Mutating a minibinder against an Acidilobus plasmid stabilization protein

The target was a plasmid stabilization protein from Acidilobus, possibly just one domain of it.

Target sequence: MSAYKHEAVVRESFEKTFRKLEDEVKERVRKRVEELLQGQAFWKPLRGPLRGLKATRVGKWRIIFSDKKPCVIDLLYLSPRETAYERL

Starting binder sequence: HLSRRQRRLMRRIRRLIRRYRRLAKQAKNPEHQTLPAAVLYLDPGVKLSEAQLEAIVASVKRHEAELKRNIREERRNGGKGAAAQ

Backbone model:
Amino acid sequence: MSAYKHEAVVRESFEKTFRKLEDEVKERVRKRVEELLQGQAFWKPLRGPLRGLKATRVGKWRIIFSDKKPCVIDLLYLSPRETAYERL
Amino acid sequence: HLSRRQRRLMRRIRRLIRRYRRLAKQAKNPEHQTLPAAVLYLDPGVKLSEAQLEAIVASVKRHEAELKRNIREERRNGGKGAAAQ
Repeated sequence: MSAYKHEAVVRESFEKTFRKLEDEVKERVRKRVEELLQGQAFWKPLRGPLRGLKATRVGKWRIIFSDKKPCVIDLLYLSPRETAYERL
Repeated sequence: HLSRRQRRLMRRIRRLIRRYRRLAKQAKNPEHQTLPAAVLYLDPGVKLSEAQLEAIVASVKRHEAELKRNIREERRNGGKGAAAQ
């Protein structure tokens, strides 16, 4: 049953950035994470040094995450669109 | 506009998360150092129902039990892993 939702876990770096966001942006991030857990968020795979990771947008921010483990969304980074991760 | 019970549940969740963070620092495998998603909901302005808060408490406790098992397993395997290297 797809009612077995993925759970999310959070890396410290993601949480530290999240705490600094304005409340409105925080709520949008929470909603996007819930959408990821329900399989309803738009995302794209990353290439190069971040190969194997995925990204989804929230305004000018991107959530960098992994879903390699069964039923788990691992939230690694919360990054502005112009991050160095794309250039590595 | 949080009720008395909601405030009590929020304080409990914060205490559980602090304990979880201390425990997670004992893990050696980075995959065992992740935090429950509950940390995203600890901001003062977040409005969660009592039922949602109770679910978060249960979730953090479940994650803590799993973390404790992982740390115990690391300690057994860490001894073996160190000898194997």

All structures here were models, and every call on whether binding went up, went down or held steady came from computation, not experiment.

1. The first mutant combined L40V and D43Y and gave a large predicted loss. In the parent, binder loop residue Leu40 lay against target Val10, Phe14 and Phe18, and its backbone hydrogen bonded to target Arg30. The shorter valine kept only Val10 and Phe18. Nearby, binder Asp43 had formed salt bridges with target Lys26 and Arg30, whereas the tyrosine turned to target Glu15, Phe18 and Arg19, hydrogen bonding to the charged pair. Binder Ser59 picked up a hydrogen bond to target Glu7, and binder Val39 came away from target Val10. The new contacts apparently could not repay the lost packing and charge pairing, though the cost could not be divided between the mutations.

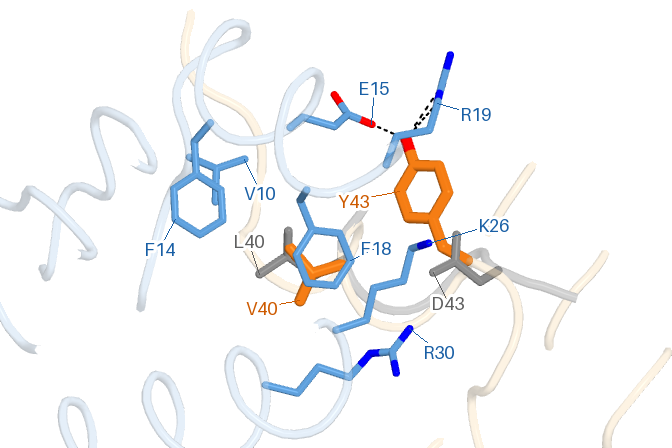
L40V and D43Y near target Phe14, Phe18, Lys26 and Arg30, with old side chains in gray, new ones in orange and target residues in blue. Throughout, dashed lines are the polar contacts of just the one model drawn; the text follows the consensus of the predictions, so the two can differ.

2. P44A was computed to be unfavorable. Binder Pro44 had no persistent contact with the target, and the alanine only grazed target Phe18 and Lys26. The losses showed up in its loop neighbors: Asp43 gave up its salt bridge to target Arg30, and Val39 its packing on target Val10. Proline restricts the backbone, so in this parent it may have helped position those residues.

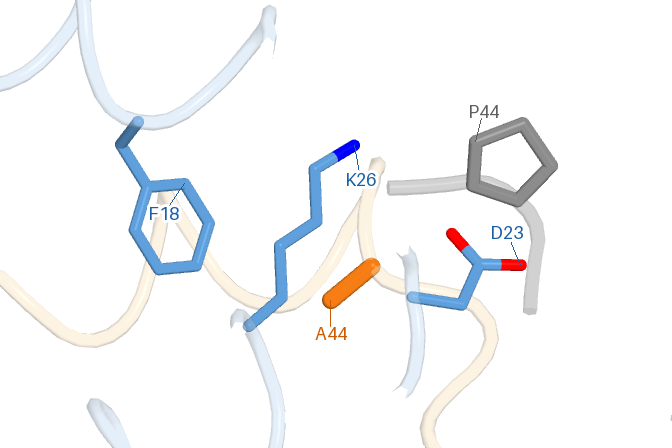
P44A near target Phe18, Asp23 and Lys26, with the old binder superimposed on the new pose.

3. With Y41H, predicted affinity fell sharply. Binder Tyr41, in the same loop, had rested against target Arg30 and hydrogen bonded to target Glu34. The mutant docked differently, with His41 against target Pro80. Tyrosine offers a broad ring to lie along an arginine and a distant hydroxyl to reach a carboxylate. The smaller histidine probably could not do both jobs.

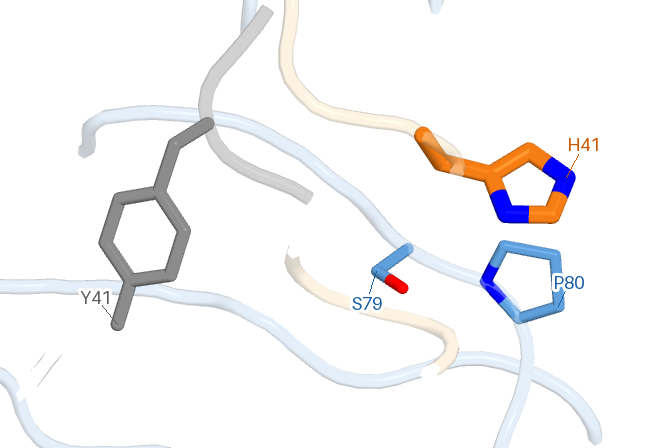
Y41H with target Ser79 and Pro80, the old binder overlaid on the new pose.

4. The mutant carrying T34D and V46D was expected to be a much weaker binder. In the binder loop, Thr34 had packed against target Val9 and Arg11. The aspartate touched target Val9 and Val10 instead and brought a negative charge close to target Asp74, a likely source of repulsion. Binder Val46 had only brushed target Arg30, and Asp46 made no lasting contact. Binder Val39 also lost its hold on target Val10. Position 34 offered the clearer explanation, but neither mutation was tested alone.

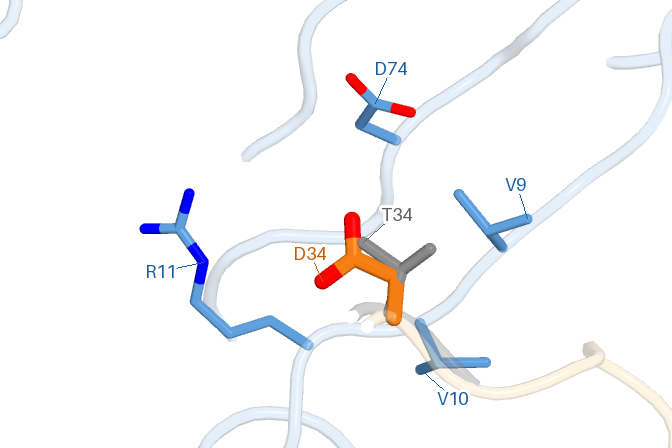
T34D beside target Val9, Val10, Arg11 and Asp74.

5. A27L, T34V and A51E together produced a predicted loss. Binder positions 27, in the loop, and 51, in the second helix, had no stable target contact before or after. Val34 kept threonine's packing on target Val9 but not on Arg11, and binder Val39 again left target Val10. Thinner packing along this target strand might have accounted for the result, but the two mutations outside the interface could have caused that shift as easily as the valine.

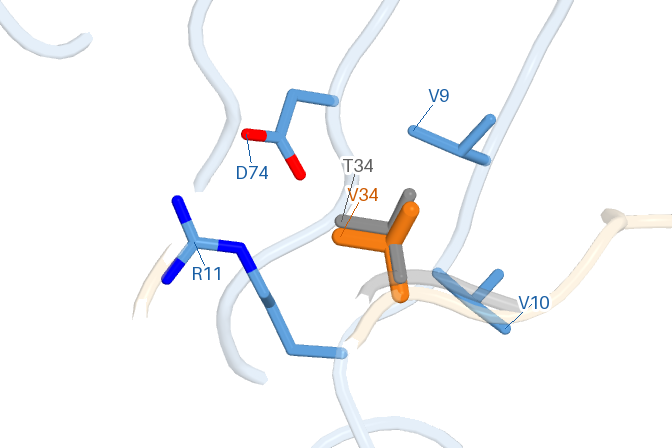
T34V alongside target Val9, Val10, Arg11 and Asp74.

6. Pairing Q33K with A37I gave a predicted gain. Binder loop position 33 made no sustained contact as either glutamine or lysine. Binder Ala37 had packed on target Ala8 and shared a backbone hydrogen bond with it. Isoleucine kept the packing without that bond, while binder Leu35 gained packing against target Val10. A larger hydrophobic side chain may have seated the loop better against the strand, although a contribution from the lysine could not be excluded. Both mutations were carried into the new parent.

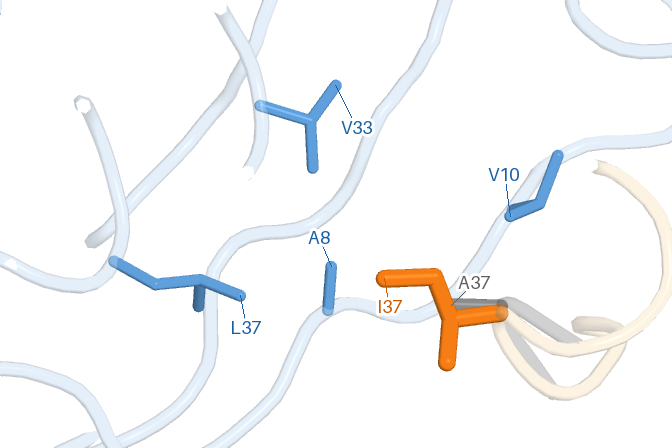
A37I among target Ala8, Val10, Val33 and Leu37.

7. L40W on its own was computed to be strongly unfavorable. Leucine had fitted against target Val10, Phe14 and Phe18, but the tryptophan mutant could not be placed reliably on the target, so there were no new contacts to interpret. The likely explanation was size: a hydrophobic patch that suits leucine need not have room for a rigid double ring.

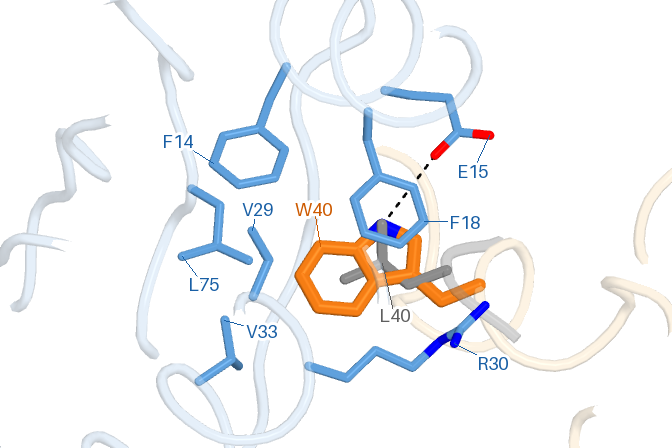
L40W near target Phe14, Phe18, Arg30 and Leu75.

8. Predicted affinity dropped steeply for the combination of P36L, L40D and D43W. No dependable binding pose emerged. Binder Pro36 had made only a glancing contact with target Val10, but the other two loop residues were much more involved. Asp40 would put a charge where leucine had met the target's hydrophobic patch, and Trp43 could not replace aspartate's salt bridges to target Lys26 and Arg30. Either could plausibly have disrupted docking, as could a change in loop shape without the proline.

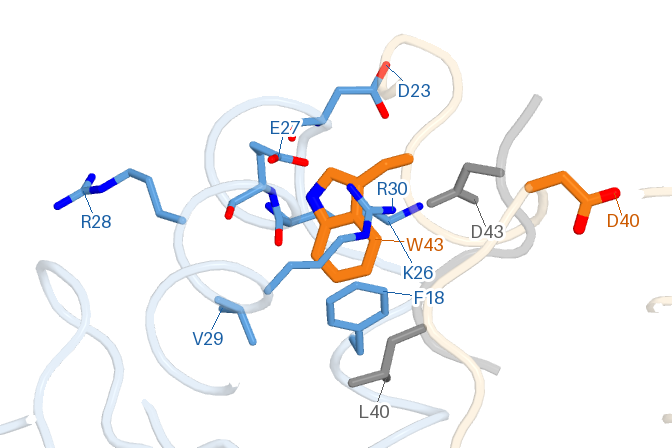
L40D and D43W near target Phe18, Lys26 and Arg30, with the mutant superimposed on the parent's pose.

9. A24G, I37V and G45S made a mutant that was expected to bind more weakly. Binder positions 24, in the first helix, and 45, in the loop, stayed clear of the target. Val37 looked good locally, restoring the backbone hydrogen bond to target Ala8 and packing on both Ala8 and Val10. Elsewhere, however, binder Thr34 lost its packing on target Arg11, and binder Leu35 and Val39 lost theirs on target Val10. Those losses may have outweighed the local gain, and glycine could also have loosened the helix.

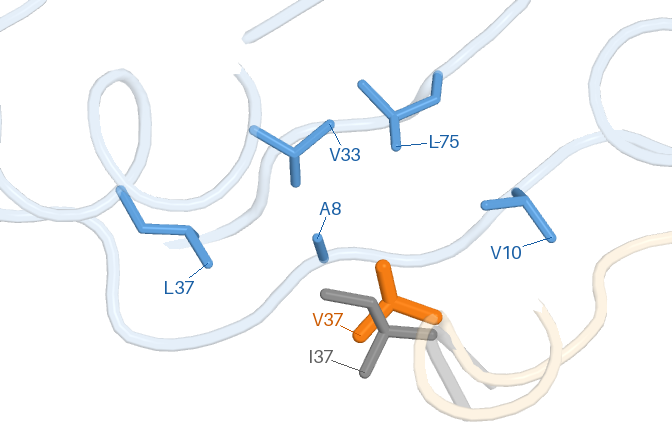
I37V with target Ala8, Val10, Val33, Leu37 and Leu75.

10. The single mutation R21Y led to a predicted loss. From the binder's first helix, Arg21 had formed a salt bridge with target Glu15, despite sitting near the similarly charged target Arg19. Tyrosine made only marginal contact with either. The salt bridge was apparently worth more than relief from the nearby positive charge.

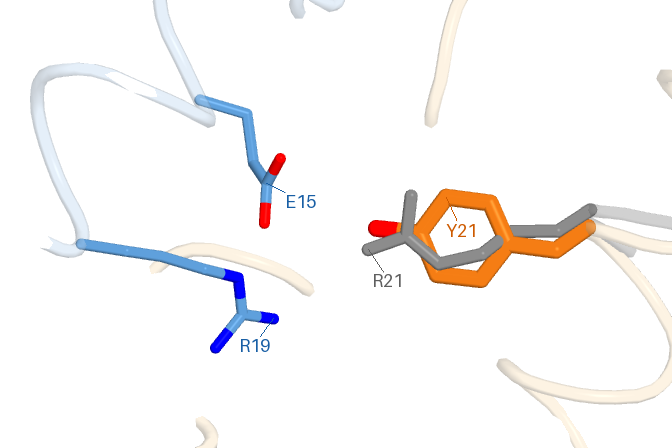
R21Y next to target Glu15 and Arg19.

11. Predicted affinity fell when L35F, I37V and V46A were combined. Binder Leu35 had packed on target Val10 and Glu15. Phenylalanine retained the backbone hydrogen bond to Val10, but packed on target Glu12 instead, suggesting that the ring fitted poorly in leucine's place. Binder Val37 again recovered the backbone hydrogen bond to target Ala8, and Ala46 skimmed target Arg30 much as valine had. Both mutants containing I37V had now fallen short, so that hydrogen bond was no guarantee of improvement, though valine itself was never isolated.

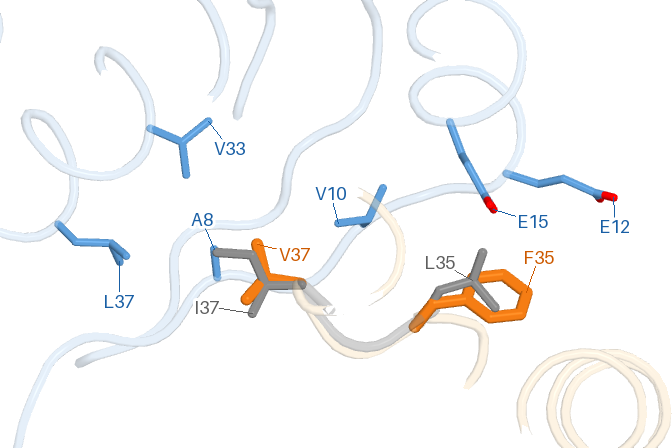
L35F and I37V near target Ala8, Val10, Glu12 and Glu15.

12. E31L, L35E and R62S came out as a large predicted loss. The model found no convincing placement for this mutant. In the parent, binder loop residue Glu31 formed a salt bridge with target Arg11, while lying near target Asp74, and Arg62 in the second helix formed one with target Glu7. Leucine and serine could supply neither. Glu35 would also bring a negative charge to where leucine had packed on target Val10 and Glu15. Each mutation had a plausible cost, and their shares remained unknown.

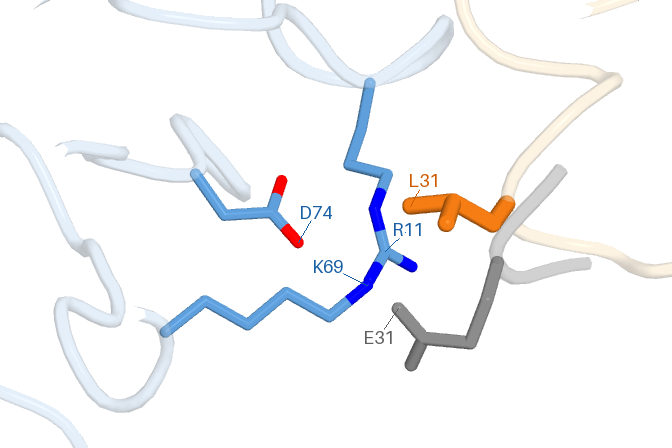
E31L near target Arg11, Lys69 and Asp74, with the mutant overlaid on the parent's pose.

13. R21K was computed to be favorable. Like arginine, binder Lys21 formed a salt bridge with target Glu15 and sat close to target Arg19, so the contacts did not explain the gain. Taken with the tyrosine mutant, the result suggested that this helix position benefited from a positive charge, with lysine the preferred way to supply it. This mutant became the parent.

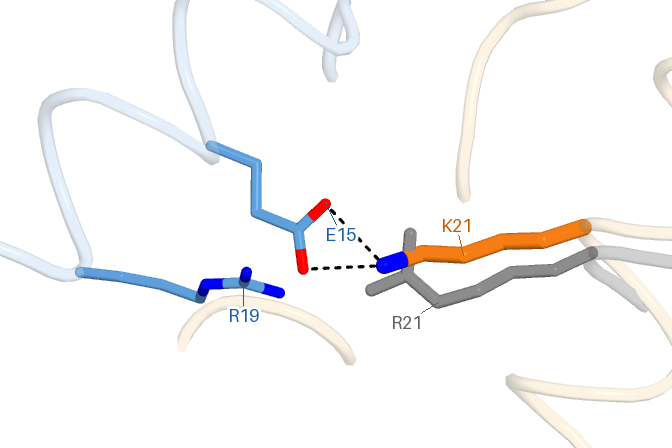
R21K next to target Glu15 and Arg19.

14. The mutant with E31N, P36E and L40I was expected to be a far weaker binder. Its position on the target was too uncertain to read contacts from. Neutral Asn31 could not reproduce the binder's salt bridge to target Arg11, and Glu36 replaced a backbone-constraining proline with a charged residue. Ile40 stayed hydrophobic, but it branches closer to the backbone than leucine and might have fitted less well against target Val10, Phe14 and Phe18. With all three changed at once, that remained a conjecture.

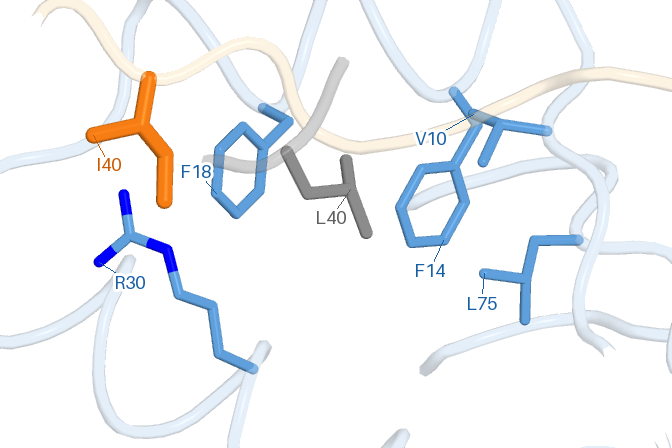
L40I among target Val10, Phe14, Phe18, Arg30 and Leu75.

15. With T34V, P44A and S59N, predicted affinity rose. Binder Val34 packed on both target Val9 and Arg11, as threonine had, and position 44 stayed off the target. The new contact came from the binder's second helix, where Asn59 hydrogen bonded to target Glu7, which Ser59 had not steadily engaged in this parent. That made the longer amide side chain a reasonable, though unproven, source of the gain. P44A had been unfavorable alone and T34V had been part of an unfavorable mutant, so their effects either depended on the surrounding sequence or were outweighed here. All three were kept in the new parent.

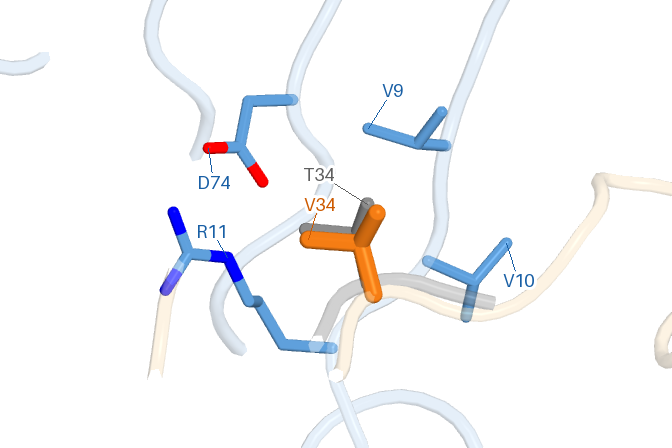
T34V beside target Val9, Val10, Arg11 and Asp74.

16. P30Y left predicted affinity essentially unchanged. Binder Pro30, in the loop, had only just reached target Arg11. Tyrosine packed against that arginine and hydrogen bonded to it through the backbone. The added contact brought no clear benefit, perhaps because it was offset by losing proline's rigidity, and the parent was retained.

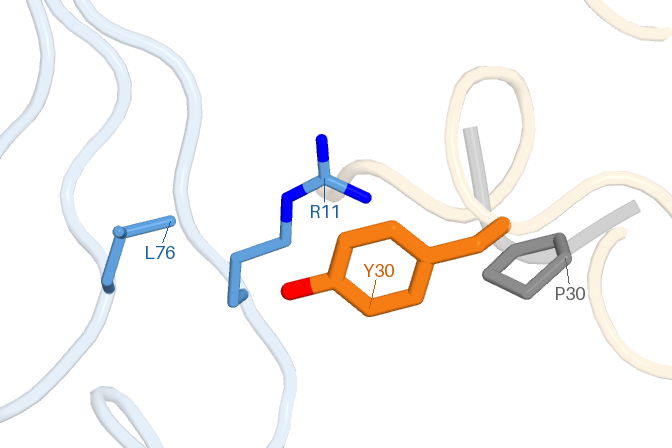
P30Y near target Arg11 and Leu76.

The best design overall was mutant 15, which differed from the start by R21K, Q33K, T34V, A37I, P44A and S59N. It had a confidently modelled interface and was predicted to bind far more strongly than the starting binder.

Final binder sequence: HLSRRQRRLMRRIRRLIRRYKRLAKQAKNPEHKVLPIAVLYLDAGVKLSEAQLEAIVANVKRHEAELKRNIREERRNGGKGAAAQ

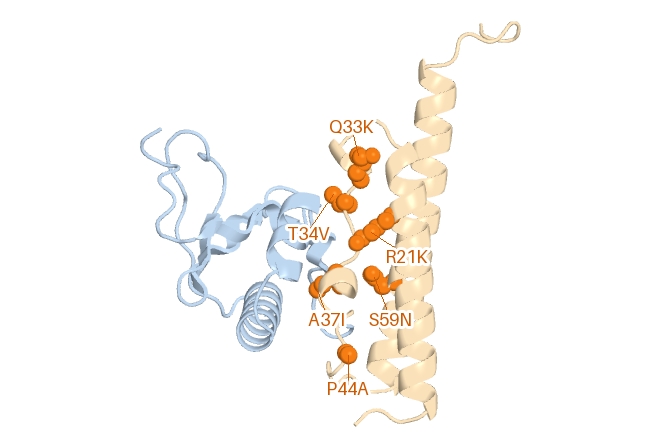
The whole final complex, with the target in pale blue, the binder in pale orange and side chains that differ from the start as orange spheres.

For this target, the predictions favored a binder loop that laid moderately sized hydrophobic side chains along the target strand from Ala8 to Arg11. In the best design these were Val34, Leu35, Ile37 and Val39, with Leu35 also pairing its backbone with target Val10. The loop then placed Leu40 against target Val10, Phe14 and Phe18, Tyr41 against target Arg30 and Glu34, and the acidic Asp43 by target Lys26 and Arg30. The evidence was most direct for leucine at 40 and tyrosine at 41, where single mutations caused large predicted losses.

Around that loop, the predictions favored complementary charges and hydrogen bonds: lysine at binder position 21 for target Glu15, glutamate at 31 for target Arg11, and Asn59, Arg62 and His63 for target Glu7. They argued against tryptophan at binder position 40, histidine at 41 and tyrosine at 21. On the less certain evidence of combined mutations, they also argued against other replacements for Leu40, acidic residues at 34 or 35, an aromatic ring at 35, and giving up the salt bridges at 31, 43 or 62.